# Editing a minibinder against a bacterial B12-binding domain-containing protein

Target sequence: MTAKARPKVIMAKLGLDGHSNGLRIVSKWLQDAGFTVVYLGLYNTAEGIIKAAREEDARIIGCSFLEGAHLYYVRRLAALARKYKMEDIRLVVGGTIPPGDVARLKKLGVCEVFTPGTPRSTIIAGLKALS

Starting minibinder: QNYSKEDYVAMFSEIALKVKEKLVEGKPEDIKKKFNDITKETKSKLKKELKKVSSQEDMDDVLNKYVFIFSEKVLKLLKQ

The two are predicted to dock like this:
């Protein structure tokens, strides 16, 4: 058994939403918990995220969205993952998501949805389980 | 909440104005012109698709679709 490398996670906000505080805070929590965080910040396209995951050999993508567009972005991410033969990636969605959309996101292949107010320990444990 | 089709167009226009202010205002004039063209084209398509639906759920979905399309086009413009 080789020593397991630090789990690597992409942290990105897609689209034109300029609110960074939650993304920065969760990225810090994951870094402190032993993740290698590839922080892409704000204003990412779906294709940019998938290409970055390929270049970094990252398997976990943590993303957040402008409310309302999340289903379209997740559909696009799933399609691009298939296009680039990266269907083994694990998508995690954060932010304000209407409760009725959580099941829809999971049907699209999202592994976990973390809403505002989710405790830090829950987020860390959830992402470690995907590693 | 019951929003009219005109309310949905106004929601899109407000999003576009915020984006222009934050991301486009300091750009060269050719980029500003291309941004304005993307905004006009997307708004026109949004209006057309809103005419085809009547429920709040469907109007929400149409707005969300065109916000997604707008965002992708604008980001591709700005990252050239």
């Amino acid at each position: 058994m080789t020593a397991k490398a630090r789990p690597k996670v992409i942290m990105a906000k897609l689209g034109l939403d300029g609110h960074s505080n939650g993304l920065r805070i969760v990225s810090k929590w994951l870094q402190d918990a032993g993740f290698t965080v590839v922080y892409l910040g704000l204003y990412n396209t779906a294709e940019g995220i998938i290409k970055a995951a390929r270049e970094e050999d990252a398997r976990i993508i943590g993303c957040s969205f402008l409310e309302g567009a999340h289903l379209y972005y997740v559909r696009r991410l799933a399609a691009l993952a298939r296009k680039y033969k990266m269907e083994d990636i694990r998508l995690v969605v954060g932010g304000t998501i209407p409760p009725g959309d959580v099941a829809r996101l999971k049907k699209l292949g999202v592994c976990e949805v973390f809403t505002p107010g989710t405790p830090r320990s829950t987020i860390i444990a959830g992402l470690k389980a995907l590693s | 909440q019951n929003y009219s089709k005109e309310d949905y167009v106004a929601m899109f226009s407000e999003i576009a104005l915020k984006v222009k202010e934050k991301l486009v205002e300091g750009k060269p004039e050719d980029i500003k012109k291309k941004f304005n063209d993307i905004t006009k084209e997307t708004k026109s398509k949004l209006k057309k698709e809103l005419k085809k639906v009547s429920s709040q759920e469907d109007m929400d979905d149409v707005l969300n679709k065109y916000v997604f399309i707008f965002s992708e086009k604008v980001l591709k413009l700005l990252k050239q």

All structures and binding outcomes here are computed predictions, not experimental measurements.

## D61→E/F68→Y/F70→R/S71→N

D61→E/F68→Y/F70→R/S71→N: a better binder, by prediction. All these edits lie in the binder's third helix. E61 keeps the hydrogen bond and packing with target Y72, and its longer side chain adds salt bridges to target R75 and R104. Y68 still rests against target Y72 and Y73 but leaves R76. R70 gives up target L16, while N71 touches both L16 and G15.

Elsewhere, binder K18 pairs with target E67, binder L23 reaches target L16, and binder N64 shifts its backbone hydrogen bond from target G68 to A69. No single edit can take the credit, and the whole variant becomes the running best.

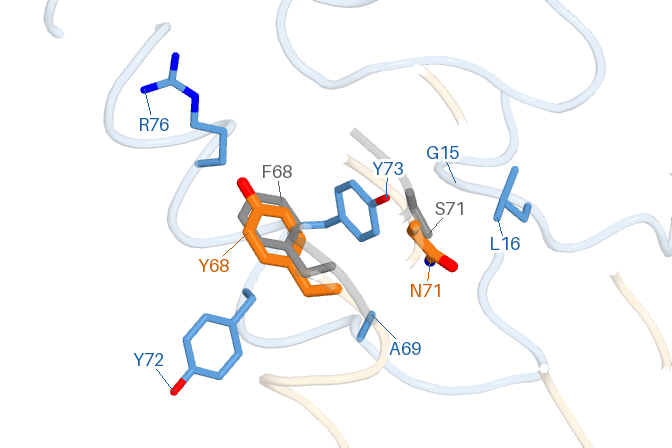
F68→Y and S71→N near target G15, L16, Y72 and Y73, with old side chains gray, new ones orange and target residues blue. Here and below, any dashes link polar atoms that lie close in one sampled model; some don't hold up in repeat predictions, and the text doesn't count them.

## K18→R

Relative to the running best, K18→R is predicted to bind about the same. In the binder's first helix, either positive side chain forms a salt bridge with target E67, so the exchange seems to add little. Lysine stays.

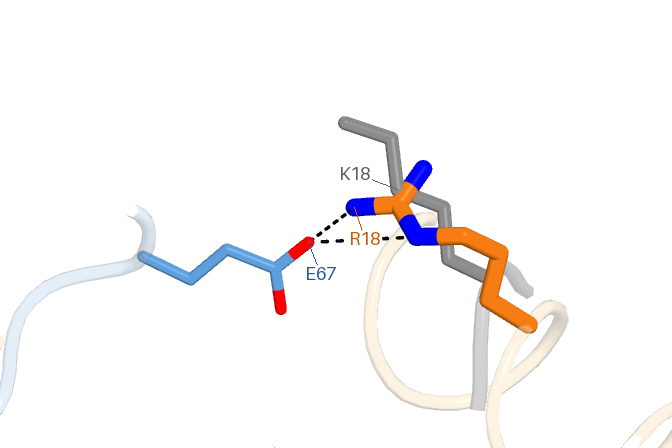
K18→R beside target E67.

## Y68→K

Once Y68→K is in the sequence, predicted affinity is far lower. The binder's tyrosine lies against the rings of target Y72 and Y73, whereas the lysine variant cannot be placed reliably. A flexible, charged chain is probably a poor substitute for a flat aromatic face.

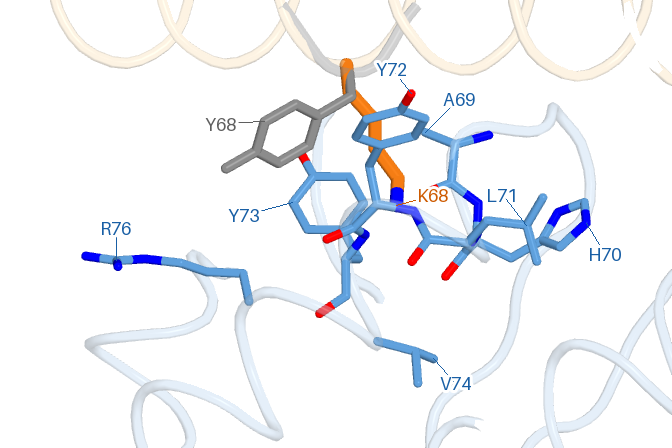
Y68→K laid onto the earlier design's pose, near target Y72, Y73 and R76.

## L23→V

According to the structural model, L23→V decreases binding to the target. Leucine in this first-helix position spans target L16 and Y43. The shorter valine reaches only Y43, and the lost hydrophobic contact may explain the decline.

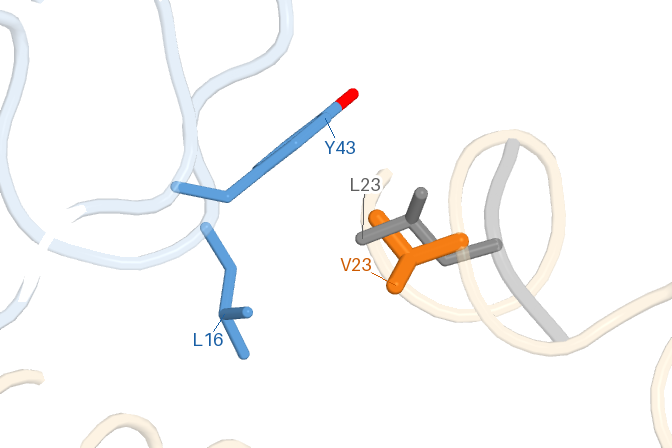
L23→V beside target L16 and Y43.

## E72→D

E72→D: a far worse binder in the prediction. Binder E72 packs against target Y73 and hydrogen-bonds to it, but with aspartate the binding position becomes uncertain. Since the charge is unchanged, the reach of the side chain probably matters.

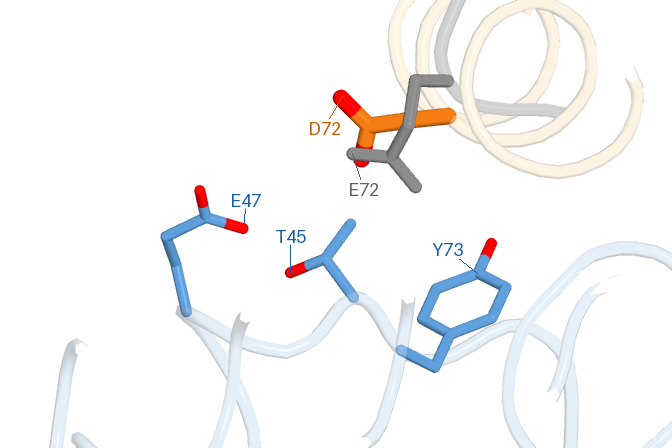
E72→D near target T45, E47 and Y73.

## K18→L

Relative to the running best, K18→L is predicted to bind worse. Leucine cannot form the salt bridge to target E67, and no dependable complex emerges. Together with the tolerance for arginine, this suggests a preference for positive charge here.

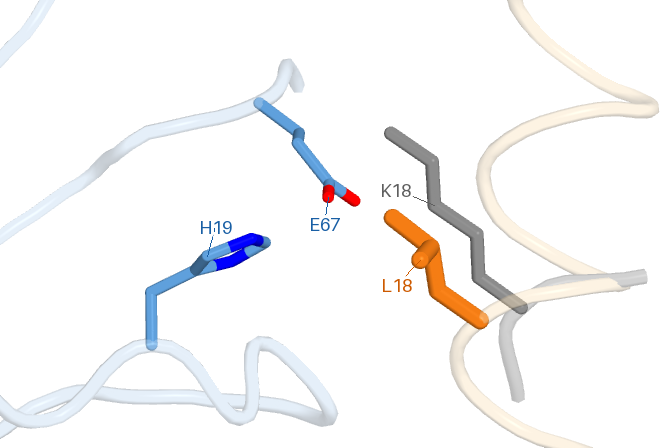
K18→L near target H19 and E67.

## Y68→L

With Y68→L in the sequence, expected affinity is far lower. The tyrosine's packing on target Y72 and Y73 gives way to an unresolved binding arrangement. Leucine fares as poorly as lysine, so hydrophobicity alone appears insufficient, and a broad ring is the likelier requirement.

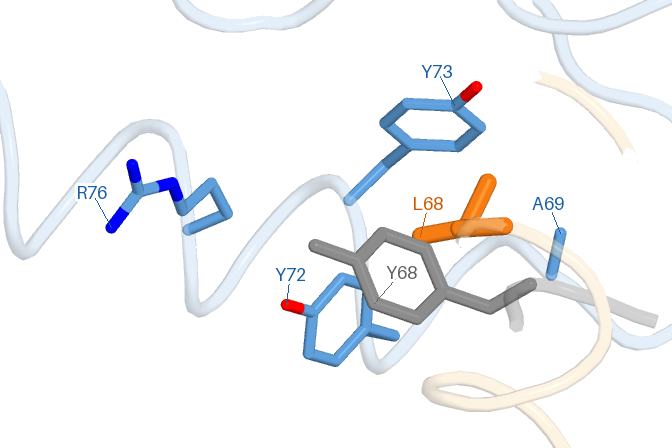
Y68→L near target A69, Y72, Y73 and R76.

## E61→P

According to the structural model, E61→P decreases binding. Glutamate engages target Y72, R75 and R104, while proline only grazes target L71, Y72 and R104. Binder K18 also loses its salt bridge, and binder L23 leaves target L16. Proline has no charge and lacks the backbone NH that stabilizes a helix, and either difference could contribute.

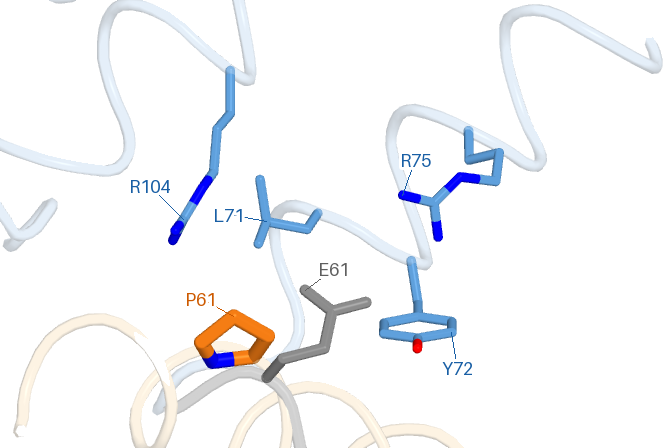
E61→P among target L71, Y72, R75 and R104.

## L75→M

L75→M: a better binder, as computed. Near the end of the third helix, methionine keeps leucine's packing on target G15 and L16 but drops Y43. Its flexible chain may fit this loop more comfortably, though the contacts do not explain the gain. M75 joins the running best.

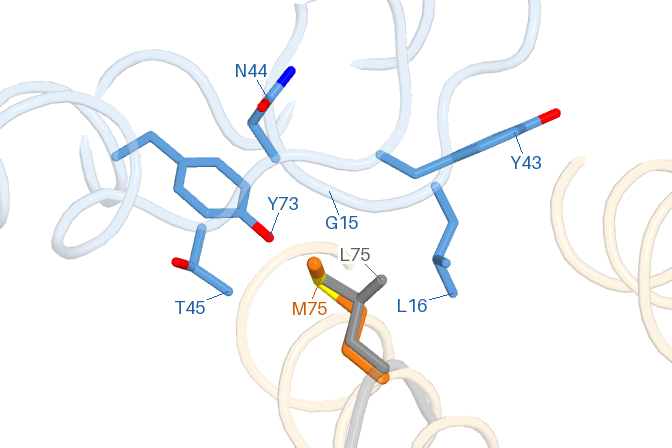
L75→M near target G15, L16 and Y43.

## E61→P/E72→A

Relative to the running best, E61→P/E72→A is expected to bind far worse. The edits remove the groups that pair with target R75 and R104 and hydrogen-bond to target Y72 and Y73, and the model finds no convincing placement. Each position has already proved sensitive alone, so both may contribute.

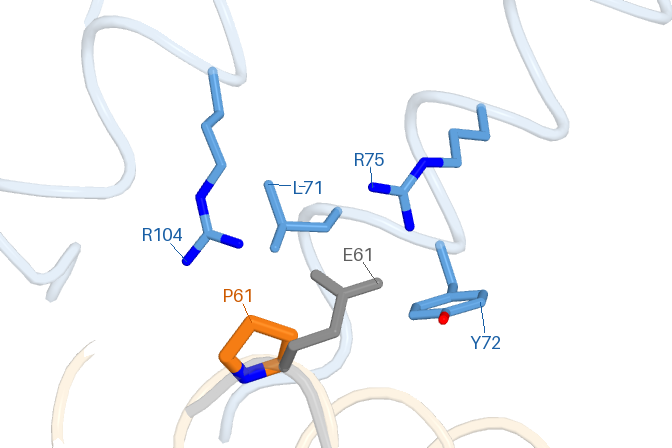
E61→P laid onto the earlier design's pose, near target Y72, R75 and R104.

## K65→S

Once K65→S is in the sequence, modelled affinity is far lower. The third-helix lysine packs against target Y72, and with serine the complex is poorly defined. Lysine's long hydrocarbon stem can cover an aromatic ring, which serine is probably too short to do.

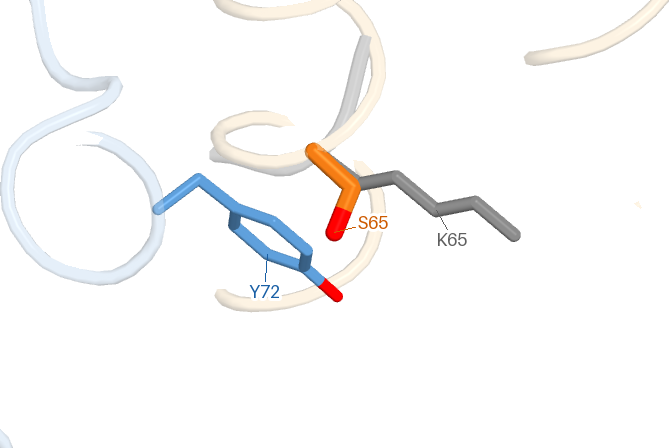
K65→S laid onto the earlier design's pose, beside target Y72.

## D60→S

According to the structural model, D60→S increases binding to the target. The aspartate, in the third helix, only brushes target P98 and R104, whereas serine hydrogen-bonds to target D101. A neutral hydroxyl plausibly suits this acidic neighbor better than another negative charge. S60 is carried forward.

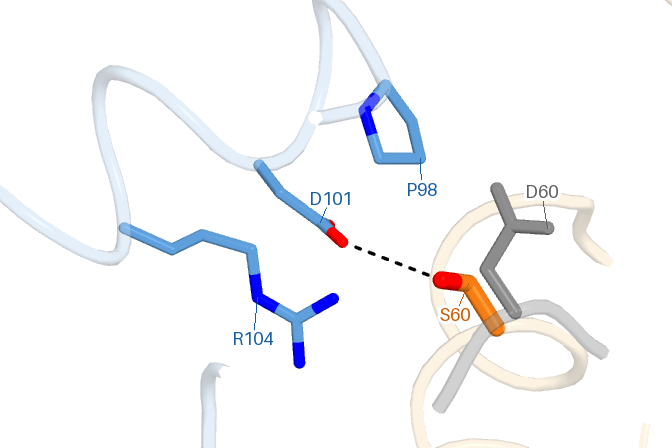
D60→S near target P98, D101 and R104.

## N64→E/Y68→F

N64→E/Y68→F: a far worse binder, by prediction. Like asparagine, E64 hydrogen-bonds to the backbone of target A69, H70 and L71, although its packing moves from L71 to G68. Binder F68 still meets target Y72 and Y73. Farther away, binder I15 loses target E67 and binder E57 loses target R104. The local contacts hardly explain so large a drop, and neither edit can be singled out.

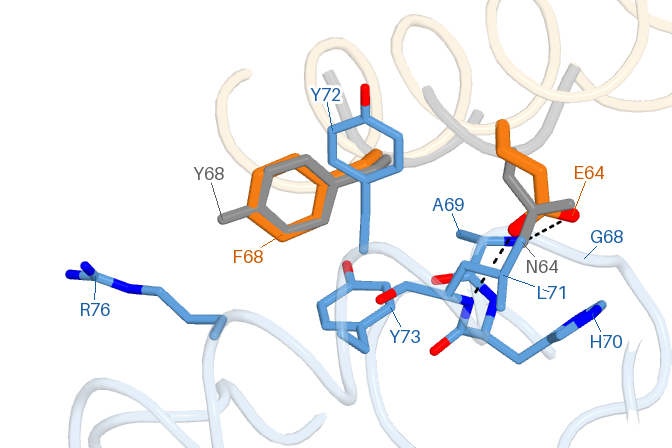
N64→E/Y68→F along target G68, A69, H70, L71, Y72 and Y73.

## N64→F/K65→Y

Relative to the running best, N64→F/K65→Y is predicted to bind far worse. Binder F64 packs on target E67, G68 and A69, but its ring cannot make asparagine's hydrogen bonds to the target backbone. Binder Y65 retains contact with target Y72, and binder E61 gains a backbone hydrogen bond there, but binder I15 and E57 again lose their partners. Changing N64 is common to this variant and the previous one, which makes it a suspect without isolating it.

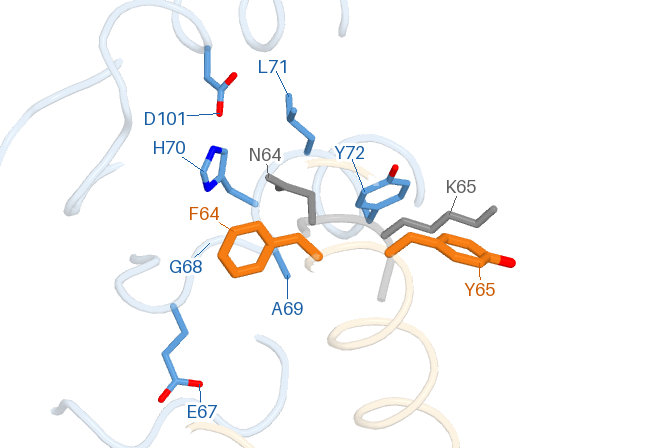
N64→F/K65→Y near target E67, G68, A69 and Y72.

## E57→K/S60→G/N64→D/E72→A

With E57→K/S60→G/N64→D/E72→A in place, expected affinity is far lower, and no reliable pose remains. Binder E57 contacts target R104, where a lysine could be repelled. G60 lacks the hydroxyl for target D101, D64 brings charge to the site facing the target backbone, and A72 cannot hydrogen-bond to target Y73. Their separate effects are unknown.

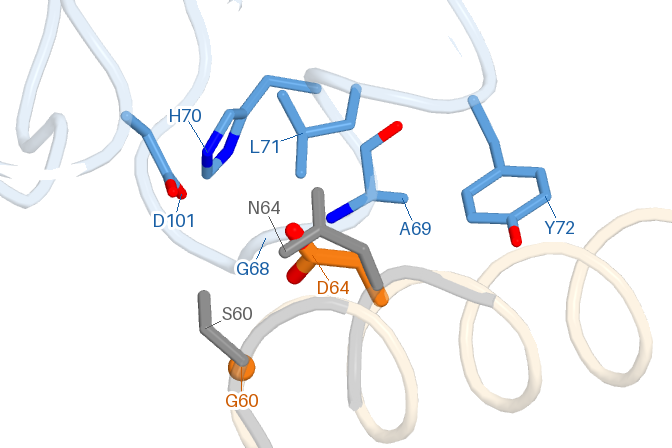
N64→D and S60→G laid onto the earlier design's pose, near target A69, H70, L71 and D101.

## S60→D/E61→D/Y68→F/N71→S

According to the structural model, S60→D/E61→D/Y68→F/N71→S greatly decreases binding. These edits restore starting residues at positions that now contact target D101, both arginines R75 and R104, and the tyrosines, including a hydrogen bond from binder N71 to target Y73. The variant has no trustworthy placement. This supports the newer residues as a group, though only position 60 has been compared with its starting residue alone.

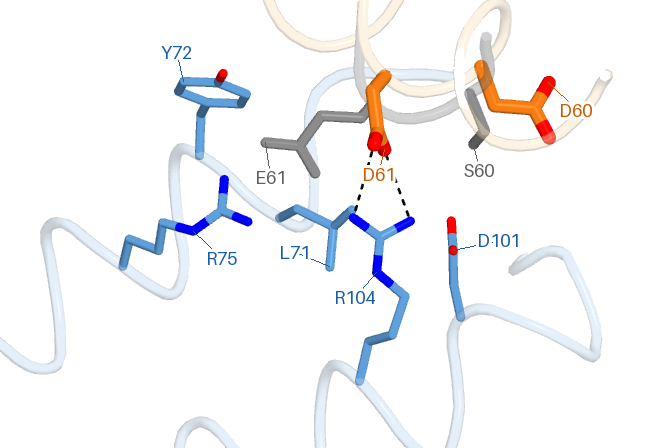
E61→D and S60→D near target Y72, R75, D101 and R104.

## E61→N

E61→N: a far worse binder in the model. Asparagine is shorter and neutral, so it cannot form glutamate's salt bridges to target R75 and R104, and the binder's position becomes unclear. Both neutral replacements tried here fare poorly, suggesting that charge matters, although the contacts do not show why proline's earlier penalty is smaller.

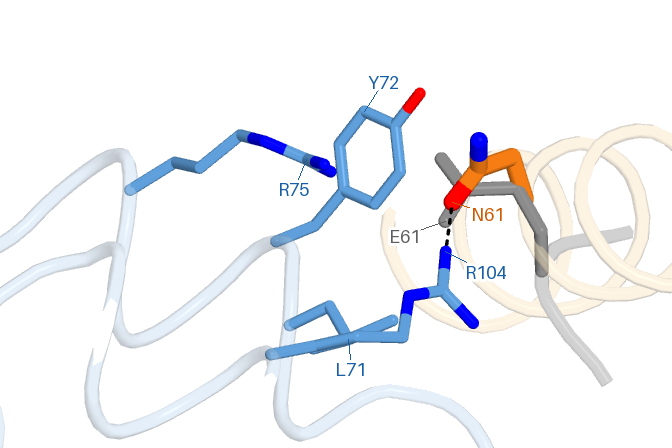
E61→N near target L71, Y72, R75 and R104.

## K18→R

Relative to the running best, which now carries M75 and S60, K18→R is predicted to bind better. In this design the lysine only skims target H19 and E67, and arginine restores the salt bridge to E67. The same edit is neutral in the earlier design, where lysine already makes that bridge, so its value seems to depend on the surrounding sequence. R18 is kept.

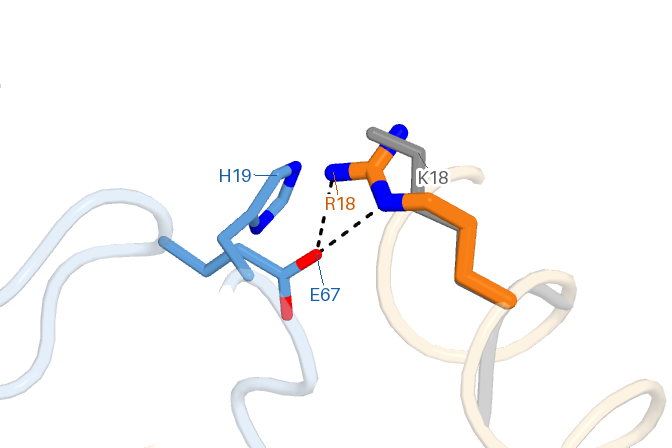
K18→R near target H19 and E67.

## K22→R/L63→F

Once K22→R/L63→F is in the sequence, predicted affinity is higher. In the first helix, K22 scarcely reaches target G18, whereas R22 hydrogen-bonds to target Y43 and the backbone of target L16. In the third, L63 has no stable target contact and F63 only brushes target E67 and G68. Binder L23 loses target L16, yet the variant still gains. Arginine's new bonds are a plausible cause, but the edits are not tested separately. Both are kept.

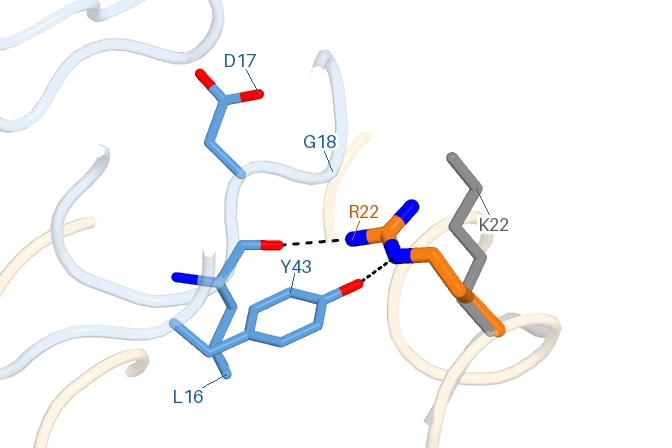
K22→R near target L16, D17, G18 and Y43.

## The final design

This last variant is the best overall. It is predicted to bind far better than the starting design, with a confidently modelled interface.

Final minibinder: QNYSKEDYVAMFSEIALRVKERLVEGKPEDIKKKFNDITKETKSKLKKELKKVSSQEDMSEVFNKYVYIRNEKVMKLLKQ

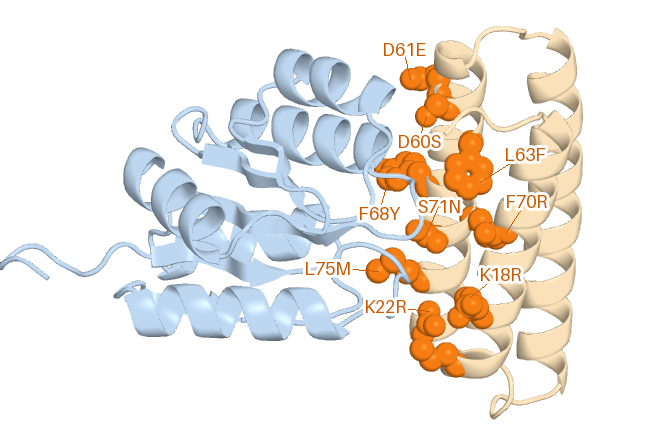
The final complex, with the target pale blue, the binder pale orange and side chains that differ from the start shown as orange spheres.

## What this target wants from a binder

The predictions favor a third helix that covers target Y72 and Y73, using an aromatic ring at binder position 68, a long side chain such as lysine at 65, and glutamate at 72. They also favor glutamate at 61 for target R75 and R104, and serine at 60 for target D101. Binder N64 hydrogen-bonds to the target backbone from A69 to L71, and it appears worth keeping, though it is only ever changed alongside other residues.

The target loop around G15 and L16 is covered by binder V19, N71, V74 and M75, with methionine preferred to leucine at 75. On the first helix, the predictions favor arginine at 18 for target E67, leucine over valine at 23 beside target Y43, and possibly arginine at 22 for hydrogen bonds to that loop and Y43.

The edits they disfavor remove the ring at binder position 68, shorten the side chain at 65 or 72, or take away the charge at 18 or 61.